Researcher: The target is limonene-1,2-epoxide hydrolase from Mycolicibacterium vulneris, possibly one domain of it.
Target sequence: MSVEQTVLAMWKAVSERDWDTAHTFYAEDCVFIDVPVGSANAARGPDDIVRKLRISLDPLAAYVNHPGLILTNGSVAIFEHSETWTWLPGQSTVMHFVSVHKVLDGKITFWKDYWDMGG
Starting antibody Fv, heavy chain then light chain: VH: EVQLQQSGPELVKPGASVKISCKASGYTYKDDTINWMKQSPEKSLEWIGEIVTSRGSTTDNQKFKAKATLTVDKSSSTAYMQLKSLTSEDSAVYYCARTPPIYWGQGTSVTVSS VL: DIVLTQSPASLAVSLGQRATISCRASESVLILHPYQLQWYQQKPGQPPKVLIYAASILQSGVPARFSGSGSGTDFSLNIHPVEEDDIAMYFCQQLNPRSYTFGGGTKLEIK

Predicted starting complex, target first:
Amino acid sequence: MSVEQTVLAMWKAVSERDWDTAHTFYAEDCVFIDVPVGSANAARGPDDIVRKLRISLDPLAAYVNHPGLILTNGSVAIFEHSETWTWLPGQSTVMHFVSVHKVLDGKITFWKDYWDMGG
Amino acid sequence: EVQLQQSGPELVKPGASVKISCKASGYTYKDDTINWMKQSPEKSLEWIGEIVTSRGSTTDNQKFKAKATLTVDKSSSTAYMQLKSLTSEDSAVYYCARTPPIYWGQGTSVTVSS
Amino acid sequence: DIVLTQSPASLAVSLGQRATISCRASESVLILHPYQLQWYQQKPGQPPKVLIYAASILQSGVPARFSGSGSGTDFSLNIHPVEEDDIAMYFCQQLNPRSYTFGGGTKLEIK
Repeated sequence: MSVEQTVLAMWKAVSERDWDTAHTFYAEDCVFIDVPVGSANAARGPDDIVRKLRISLDPLAAYVNHPGLILTNGSVAIFEHSETWTWLPGQSTVMHFVSVHKVLDGKITFWKDYWDMGG
Repeated sequence: EVQLQQSGPELVKPGASVKISCKASGYTYKDDTINWMKQSPEKSLEWIGEIVTSRGSTTDNQKFKAKATLTVDKSSSTAYMQLKSLTSEDSAVYYCARTPPIYWGQGTSVTVSS
Repeated sequence: DIVLTQSPASLAVSLGQRATISCRASESVLILHPYQLQWYQQKPGQPPKVLIYAASILQSGVPARFSGSGSGTDFSLNIHPVEEDDIAMYFCQQLNPRSYTFGGGTKLEIK
């Protein structure tokens, strides 16, 4: 799979909240950094990454990803996208992201999300 | 509606082991995580750890790593917690819950008495 | 571990008035997007019941007189108006993936 194909397949699994499939995309030494949270609290490896994602996403009544631009250069992908999070009927938030990924041998080795808590 | 049914109360002697079950009702475990909590008689709550039901992998609170072992039987949709080398300090009510812990089991009282 | 300090430990409130319970975290409880802080009600002989998750989201079936607020390290549970059914223990919990921790609890009574 190309770098782009790997990143989009991983985000498809996350979008479906298919955690077993998502788990397969992360390298054992993969680092996931959420910029507002900070690098000191990074998730490391597939189990840790999936656990962090599940805590936030599993409670949602609906979770929709809206792909935007994706650009790749070598092993690096930069992916603009947004997400609609619905907790209850009529209670939703739209969040805008830029995700930076590195991919080696079909596995994501680095994931960093840039987003603004101020909206 | 999700329900978690725990095994019944245990009265055990110091040094023994106990195995508590947590069985899903109304759905089967397939892609889920089960947390375990201890509530001491003084009402303090502590997280013991969690297990991913599809893979059997765990995230453990280091405080309980030598005390508790978490397992799952996918065919019966049952999670287990084994507590070993029991002392009076282990007397508590133990709960299972899904991650995040929104739906809790009814609790299992463990009493360690000589 | 993130230490959660609840205050007060005990609170007596007249029916129909407002009860406010504070939970202060030793460091930020931001995990991914929302602050991962939950509020529980526990009556004697029962398991904890979730009232609020993600700091401010009301769990389905919980009365609207319960609300949660806060950010960073400072969070509050509000009950207005207080009803007799609200006599219980209340706990906060944070959901850092490394280790979940709980507040020490607050006993609510009707005076």
Residues are numbered sequentially along each chain. Structures and outcomes alike are computed: a structure prediction model's view of the interface decides each verdict, and no assay has tested any of them. Trial 1 makes two changes to the starting design, heavy-chain R55K and light-chain H33E. What happens?

Modeller: Computed binding goes down sharply, so the starting design stays. Heavy-chain Arg55, in CDR-H2, forms salt bridges with target Asp20 and Asp47 and rests against His23. Light-chain His33, in CDR-L1, sits against target Met95 and Trp115. The model places neither Lys55 nor Glu33 reliably. A negative charge probably suits that largely nonpolar patch poorly, but the trial can't separate the two changes.

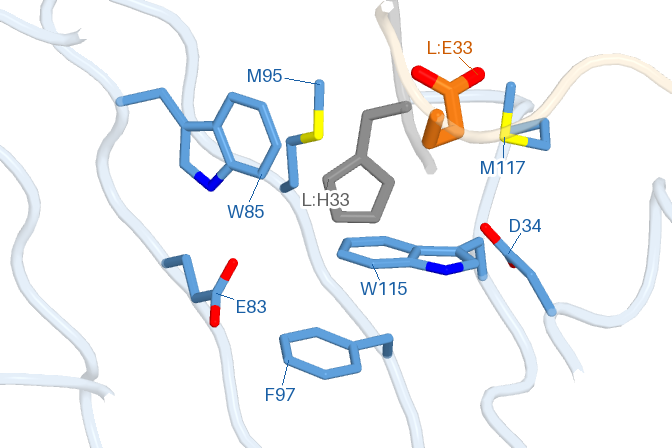
Light-chain H33E beside target Met95 and Trp115, with the old side chain in gray, the new one in orange and target residues in blue. These views use one predicted model apiece and draw its polar contacts as dashes; the text follows the consensus of the predictions, so the two can differ.

Researcher: Trial 2 goes back to the starting design and makes light-chain I31V, also in CDR-L1. Does trimming that side chain matter?

Modeller: The modelled interface improves, and Val31 is carried forward. Ile31 lies against target Lys52, and the smaller Val31 does the same. Elsewhere, light-chain Tyr53 gains a hydrogen bond to the backbone of target Trp87, while light-chain Gln36 loses one to Ser56. These contacts don't clearly explain the gain.

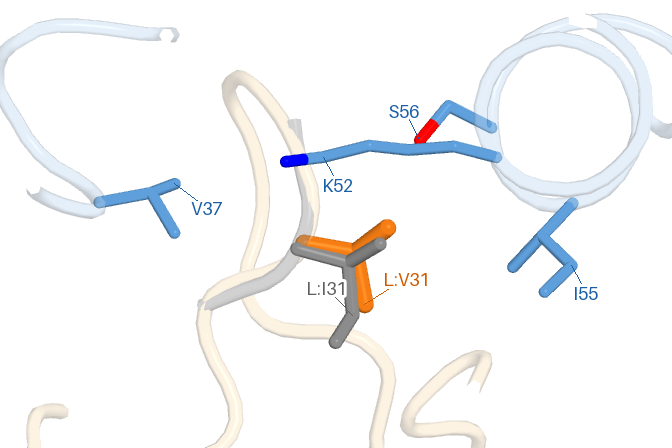
Light-chain I31V near target Lys52, Ile55 and Ser56.

Researcher: Trial 3 returns to heavy-chain position 55 with R55G alone, on the best design so far. What does the model say?

Modeller: It is computed to be strongly unfavorable, and Arg55 stays. In this design Arg55 hydrogen-bonds to target His23 and packs against it. Gly55 makes no lasting contact with the target. The likely reason is simple: glycine has no side chain with which to replace either interaction.

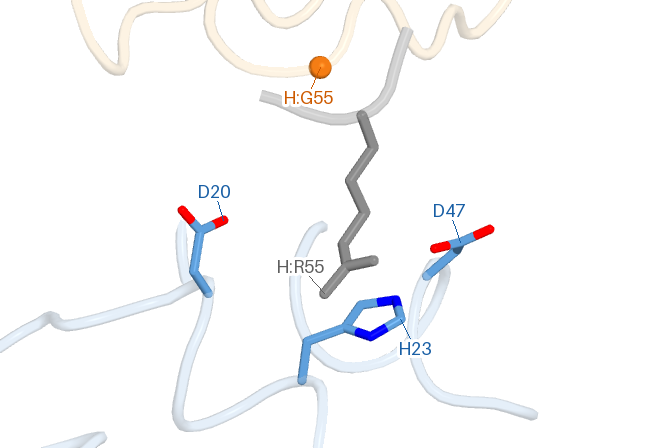
Heavy-chain R55G near target Asp20, His23 and Asp47.

Researcher: Trial 4 pairs neighboring CDR-L1 changes, light-chain L32G + H33P, on the best design so far. How does the pair fare?

Modeller: Computed binding goes up, and both changes are kept. Leu32 packs on target Phe32, Asp34, Lys52, Leu53 and Ser56, whereas Gly32 only grazes the surface. Pro33 keeps His33's contacts with Trp85, Met95 and Trp115 and adds Phe97. Light-chain Leu30 also reaches Trp115, and Gln36 regains its hydrogen bond to Ser56. Nonpolar proline plausibly suits the patch around position 33, but the gain belongs to the pair.

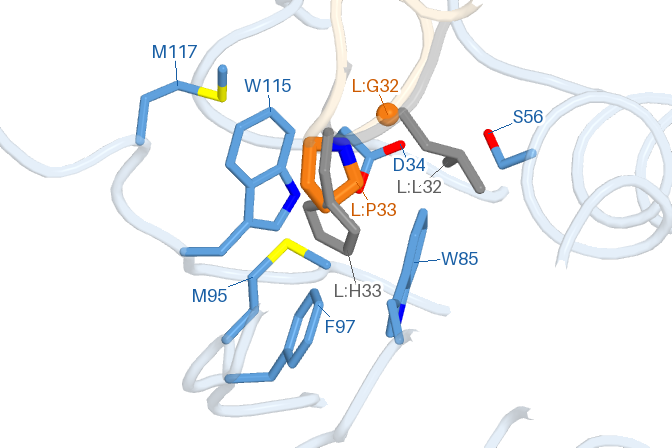
Light-chain L32G and H33P near target Asp34, Trp85, Met95, Phe97 and Trp115.

Researcher: Trial 5 replaces two prolines in the best design so far: light-chain P33S + P97A, the second in CDR-L3. What is the result?

Modeller: The modelled interface deteriorates badly, so both prolines remain. Ser33 touches target Trp85 and Met95 only lightly, losing Pro33's broader packing. Pro97 packs on Lys52 and Ile55 and makes a backbone hydrogen bond to Arg51; Ala97 holds no stable contact. Light-chain Arg98 picks up a backbone hydrogen bond to Arg51 but gives up its bond to Asn41. Less nonpolar contact at both sites may explain the drop, though the shares are unknown.

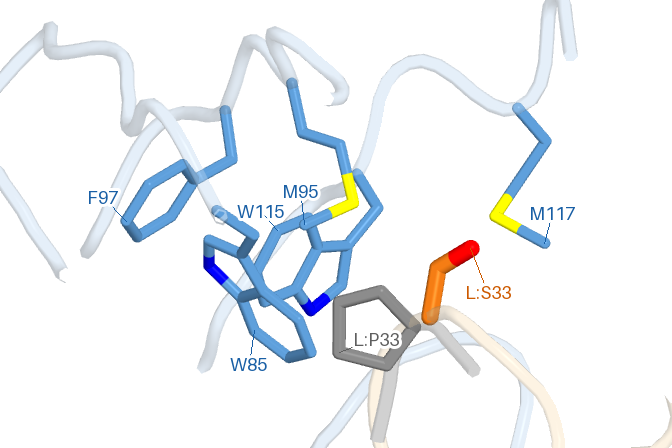
Light-chain P33S facing target Trp85, Met95, Phe97 and Trp115.

Researcher: Trial 6 isolates that CDR-L1 position with light-chain P33M. Methionine is nonpolar too, so does it serve as well?

Modeller: No, it is computed to be unfavorable, and Pro33 stays. Met33 still packs on target Trp85, Met95 and Trp115, and it exchanges Phe97 for Thr93. With so much contact retained, the contacts alone don't explain the loss. Methionine's greater flexibility may carry a cost.

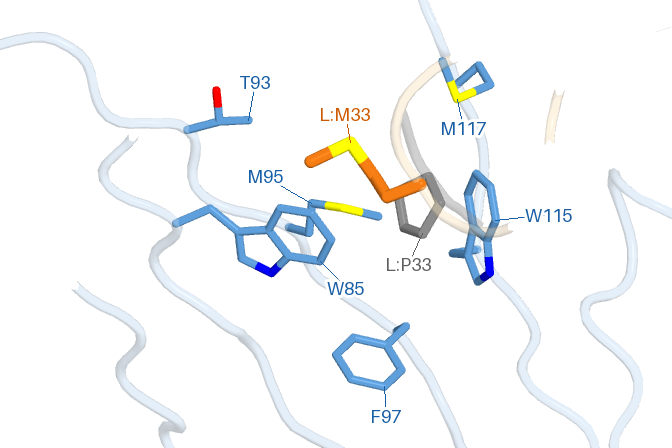
Light-chain P33M near target Trp85, Thr93, Met95, Phe97 and Trp115.

Researcher: Trial 7 combines heavy-chain I102P, in CDR-H3, with light-chain G32L, which restores the original leucine. Does the best design so far gain from them?

Modeller: Computed binding goes down, and neither change is kept. Position 102 has no stable target contact before or after. Leu32 packs on target Ser56, but Pro33 no longer packs on Trp85 and Gln36 loses its hydrogen bond to Ser56. The bulkier leucine may disturb its neighbors, though the part played by I102P can't be ruled out.

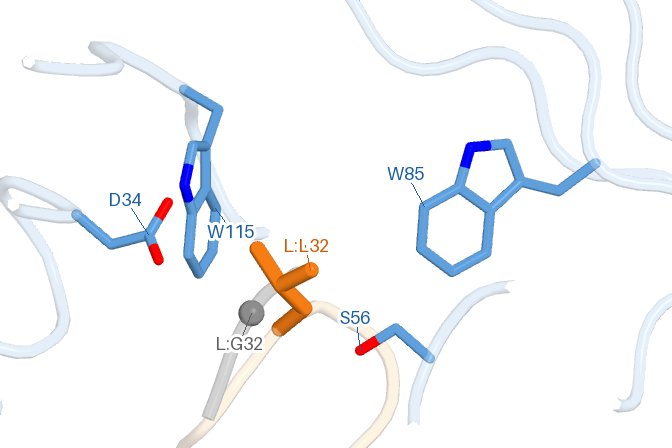
Light-chain G32L near target Asp34, Ser56, Trp85 and Trp115.

Researcher: Trial 8 moves to CDR-H1 with heavy-chain D31E + D32N on the best design so far. Does the model respond?

Modeller: Computed binding stays about level, so the changes are not carried forward. Asp31 packs on target Trp19 and pairs with Arg54 through a salt bridge and a backbone hydrogen bond, despite like charge at Asp20. Glu31 loses those contacts and lies near both Asp18 and Asp20. Asp32 brushes Arg54, and Asn32 has no lasting contact. Light-chain Arg98 also loses its bond to Asn41. These losses would suggest a penalty, so the contacts don't explain the level result.

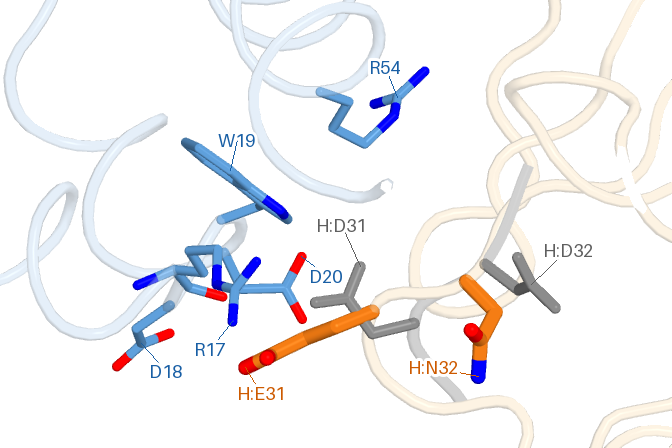
Heavy-chain D31E and D32N near target Asp18, Trp19, Asp20 and Arg54.

Researcher: Trial 9 makes light-chain Y53I + I57Y, in the framework and CDR-L2, on the best design so far. What follows?

Modeller: The modelled interface improves, and both changes are adopted. Tyr53 packs on target Pro59 and Trp87 and hydrogen-bonds to Trp87's backbone; Ile53 keeps only the Trp87 packing. Tyr57 packs on Trp87, as Ile57 does, and adds Gln91. In the heavy chain, Thr33 now packs on Arg54, Thr99 on Asp58 and Pro100 on Ile55, while Glu50 loses its packing on Arg51. Light-chain Tyr100 loses a hydrogen bond to Arg51. The wider reach of Tyr57 may help, but the pair can't be divided.

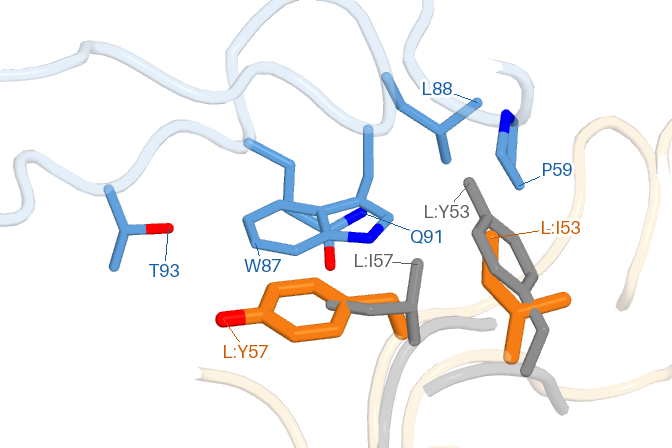
Light-chain Y53I and I57Y near target Pro59, Trp87 and Gln91.

Researcher: Trial 10 reverts one of those with light-chain Y57I and adds R98S in CDR-L3. Does the best design so far lose ground?

Modeller: There is no real change in computed binding, and Tyr57 and Arg98 stay. Ile57 still packs on target Trp87 but drops Gln91. Ser98 loses Arg98's hydrogen bond to Asn41. Trp87 probably accepts either a flat aromatic or an aliphatic partner, and neither lost contact looks decisive here.

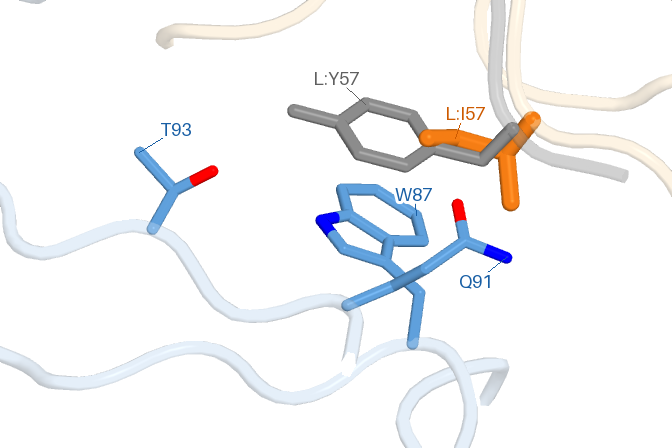
Light-chain Y57I near target Trp87 and Gln91.

Researcher: Trial 11 makes one CDR-L1 change to the best design so far, light-chain Y35D. How does it score?

Modeller: It is computed to be unfavorable, and Tyr35 stays. Tyr35 packs on target Met117, while Asp35 finds no stable partner. A small charged side chain is probably a poor match for methionine. The heavy chain shifts too: Arg55 loses its hydrogen bond to His23, and Thr99 and Pro100 lose their packing on Asp58 and Ile55, although Asp31 gains Trp19 and Glu50 gains Arg51.

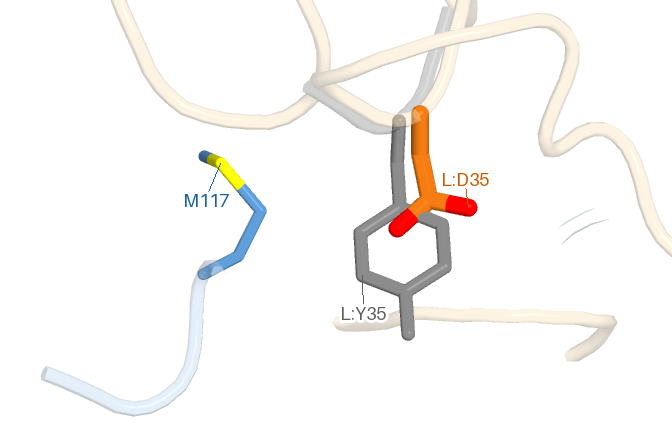
Light-chain Y35D near target Met117.

Researcher: Trial 12 makes heavy-chain R55Y + light-chain P97R on the best design so far. What does this pair do?

Modeller: Computed binding goes down sharply, so neither is kept. Tyr55 grazes several target residues, including His23 and Asp47, without Arg55's hydrogen bond or firm packing. Arg97 gains a salt bridge with Asp48 and hydrogen bonds to the backbone of Asn41 and Ala42, but sits near like-charged Lys52 and loses Ile55. New polar contacts evidently don't rescue the pair; losing Arg55 is a likely contributor.

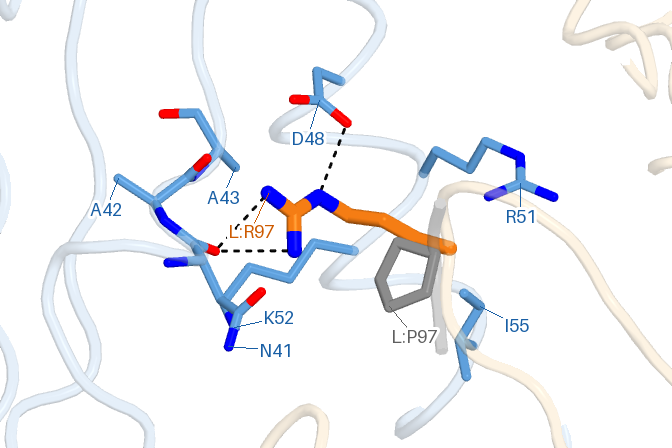
Light-chain P97R near target Asn41, Asp48, Arg51, Lys52 and Ile55.

Researcher: Trial 13 joins heavy-chain S54M to light-chain P33T on the best design so far. Are they tolerated?

Modeller: The modelled interface deteriorates badly, and both changes are dropped. Ser54 hydrogen-bonds to target Asp20; Met54 merely packs on it. Thr33 keeps Met95 and Trp115 but loses Trp85 and Phe97. Heavy-chain Thr33 and Thr99 also lose their packing on Arg54 and Asp58. Methionine can't replace serine's hydrogen bond to an acid, which may contribute alongside the weaker packing at light-chain position 33.

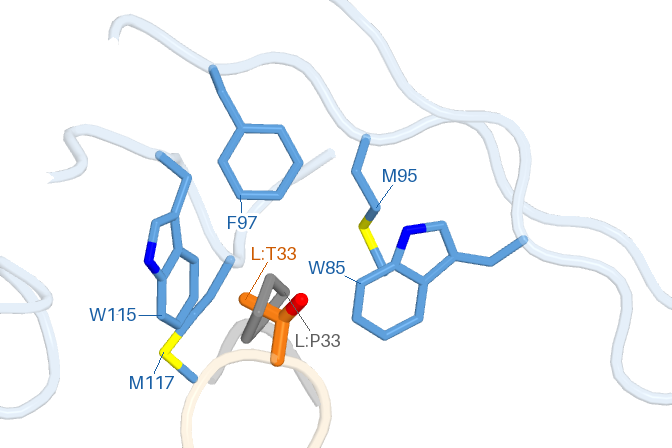
Light-chain P33T near target Trp85, Met95, Phe97 and Trp115.

Researcher: Trial 14 tests heavy-chain D31E again, now with light-chain P97G, on the best design so far. What is the verdict?

Modeller: Computed binding goes down, and Asp31 and Pro97 stay. Glu31 gains contacts around target Asp18, Trp19 and Asp20 and keeps the backbone hydrogen bond to Arg54, but loses the salt bridge. Gly97 only skims Arg51, without Pro97's packing on Lys52 and Ile55. That missing nonpolar surface may matter, though the changes came together.

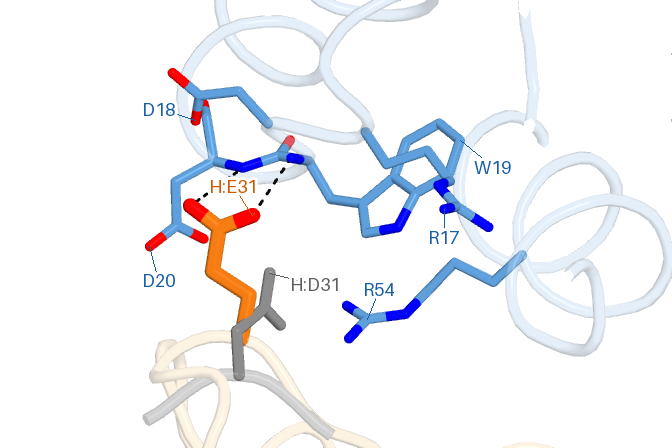
Heavy-chain D31E near target Asp18, Trp19, Asp20 and Arg54.

Researcher: Which design stands at the end?

Modeller: The one from trial 9, carrying light-chain I31V + L32G + H33P + Y53I + I57Y. It is predicted to be far better than the starting design.
Best design, heavy chain then light chain: VH: EVQLQQSGPELVKPGASVKISCKASGYTYKDDTINWMKQSPEKSLEWIGEIVTSRGSTTDNQKFKAKATLTVDKSSSTAYMQLKSLTSEDSAVYYCARTPPIYWGQGTSVTVSS VL: DIVLTQSPASLAVSLGQRATISCRASESVLVGPPYQLQWYQQKPGQPPKVLIIAASYLQSGVPARFSGSGSGTDFSLNIHPVEEDDIAMYFCQQLNPRSYTFGGGTKLEIK

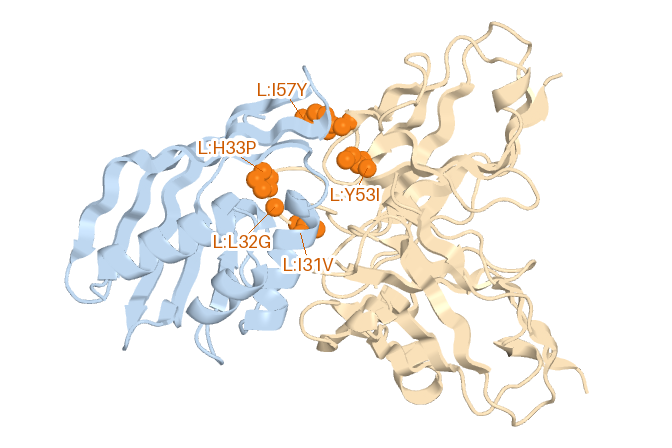
The whole complex, target in pale blue and binder in pale orange, with side chains that differ from the start as orange spheres.

Researcher: So what does this target want from a binder?

Modeller: The predictions favor arginine at heavy-chain position 55, facing target His23 and the acids Asp20 and Asp47. Glycine alone is strongly unfavorable there, and lysine and tyrosine fail in pairs. Nearby, Ser54 bonding to Asp20 looks worth keeping, though its only test was paired.

On the light chain, they favor compact, nonpolar proline at position 33, against Trp85, Met95, Phe97 and Trp115. Methionine alone is worse, and pairs containing glutamate, serine or threonine do badly. Tyr35 should keep its packing on Met117; aspartate is unfavorable. Pro97 appears useful against Lys52 and Ile55, since every pair replacing it loses, but no trial isolates it. Val31 is favored over isoleucine, for reasons the contacts leave open.

Gly32 and the Ile53 and Tyr57 pair belong to improved designs, but their separate effects are unproven. Position 57 needs a side chain that can pack on Trp87, and both tyrosine and isoleucine do. Above all, avoid giving up Arg55, or putting charged or small polar groups against the nonpolar patch.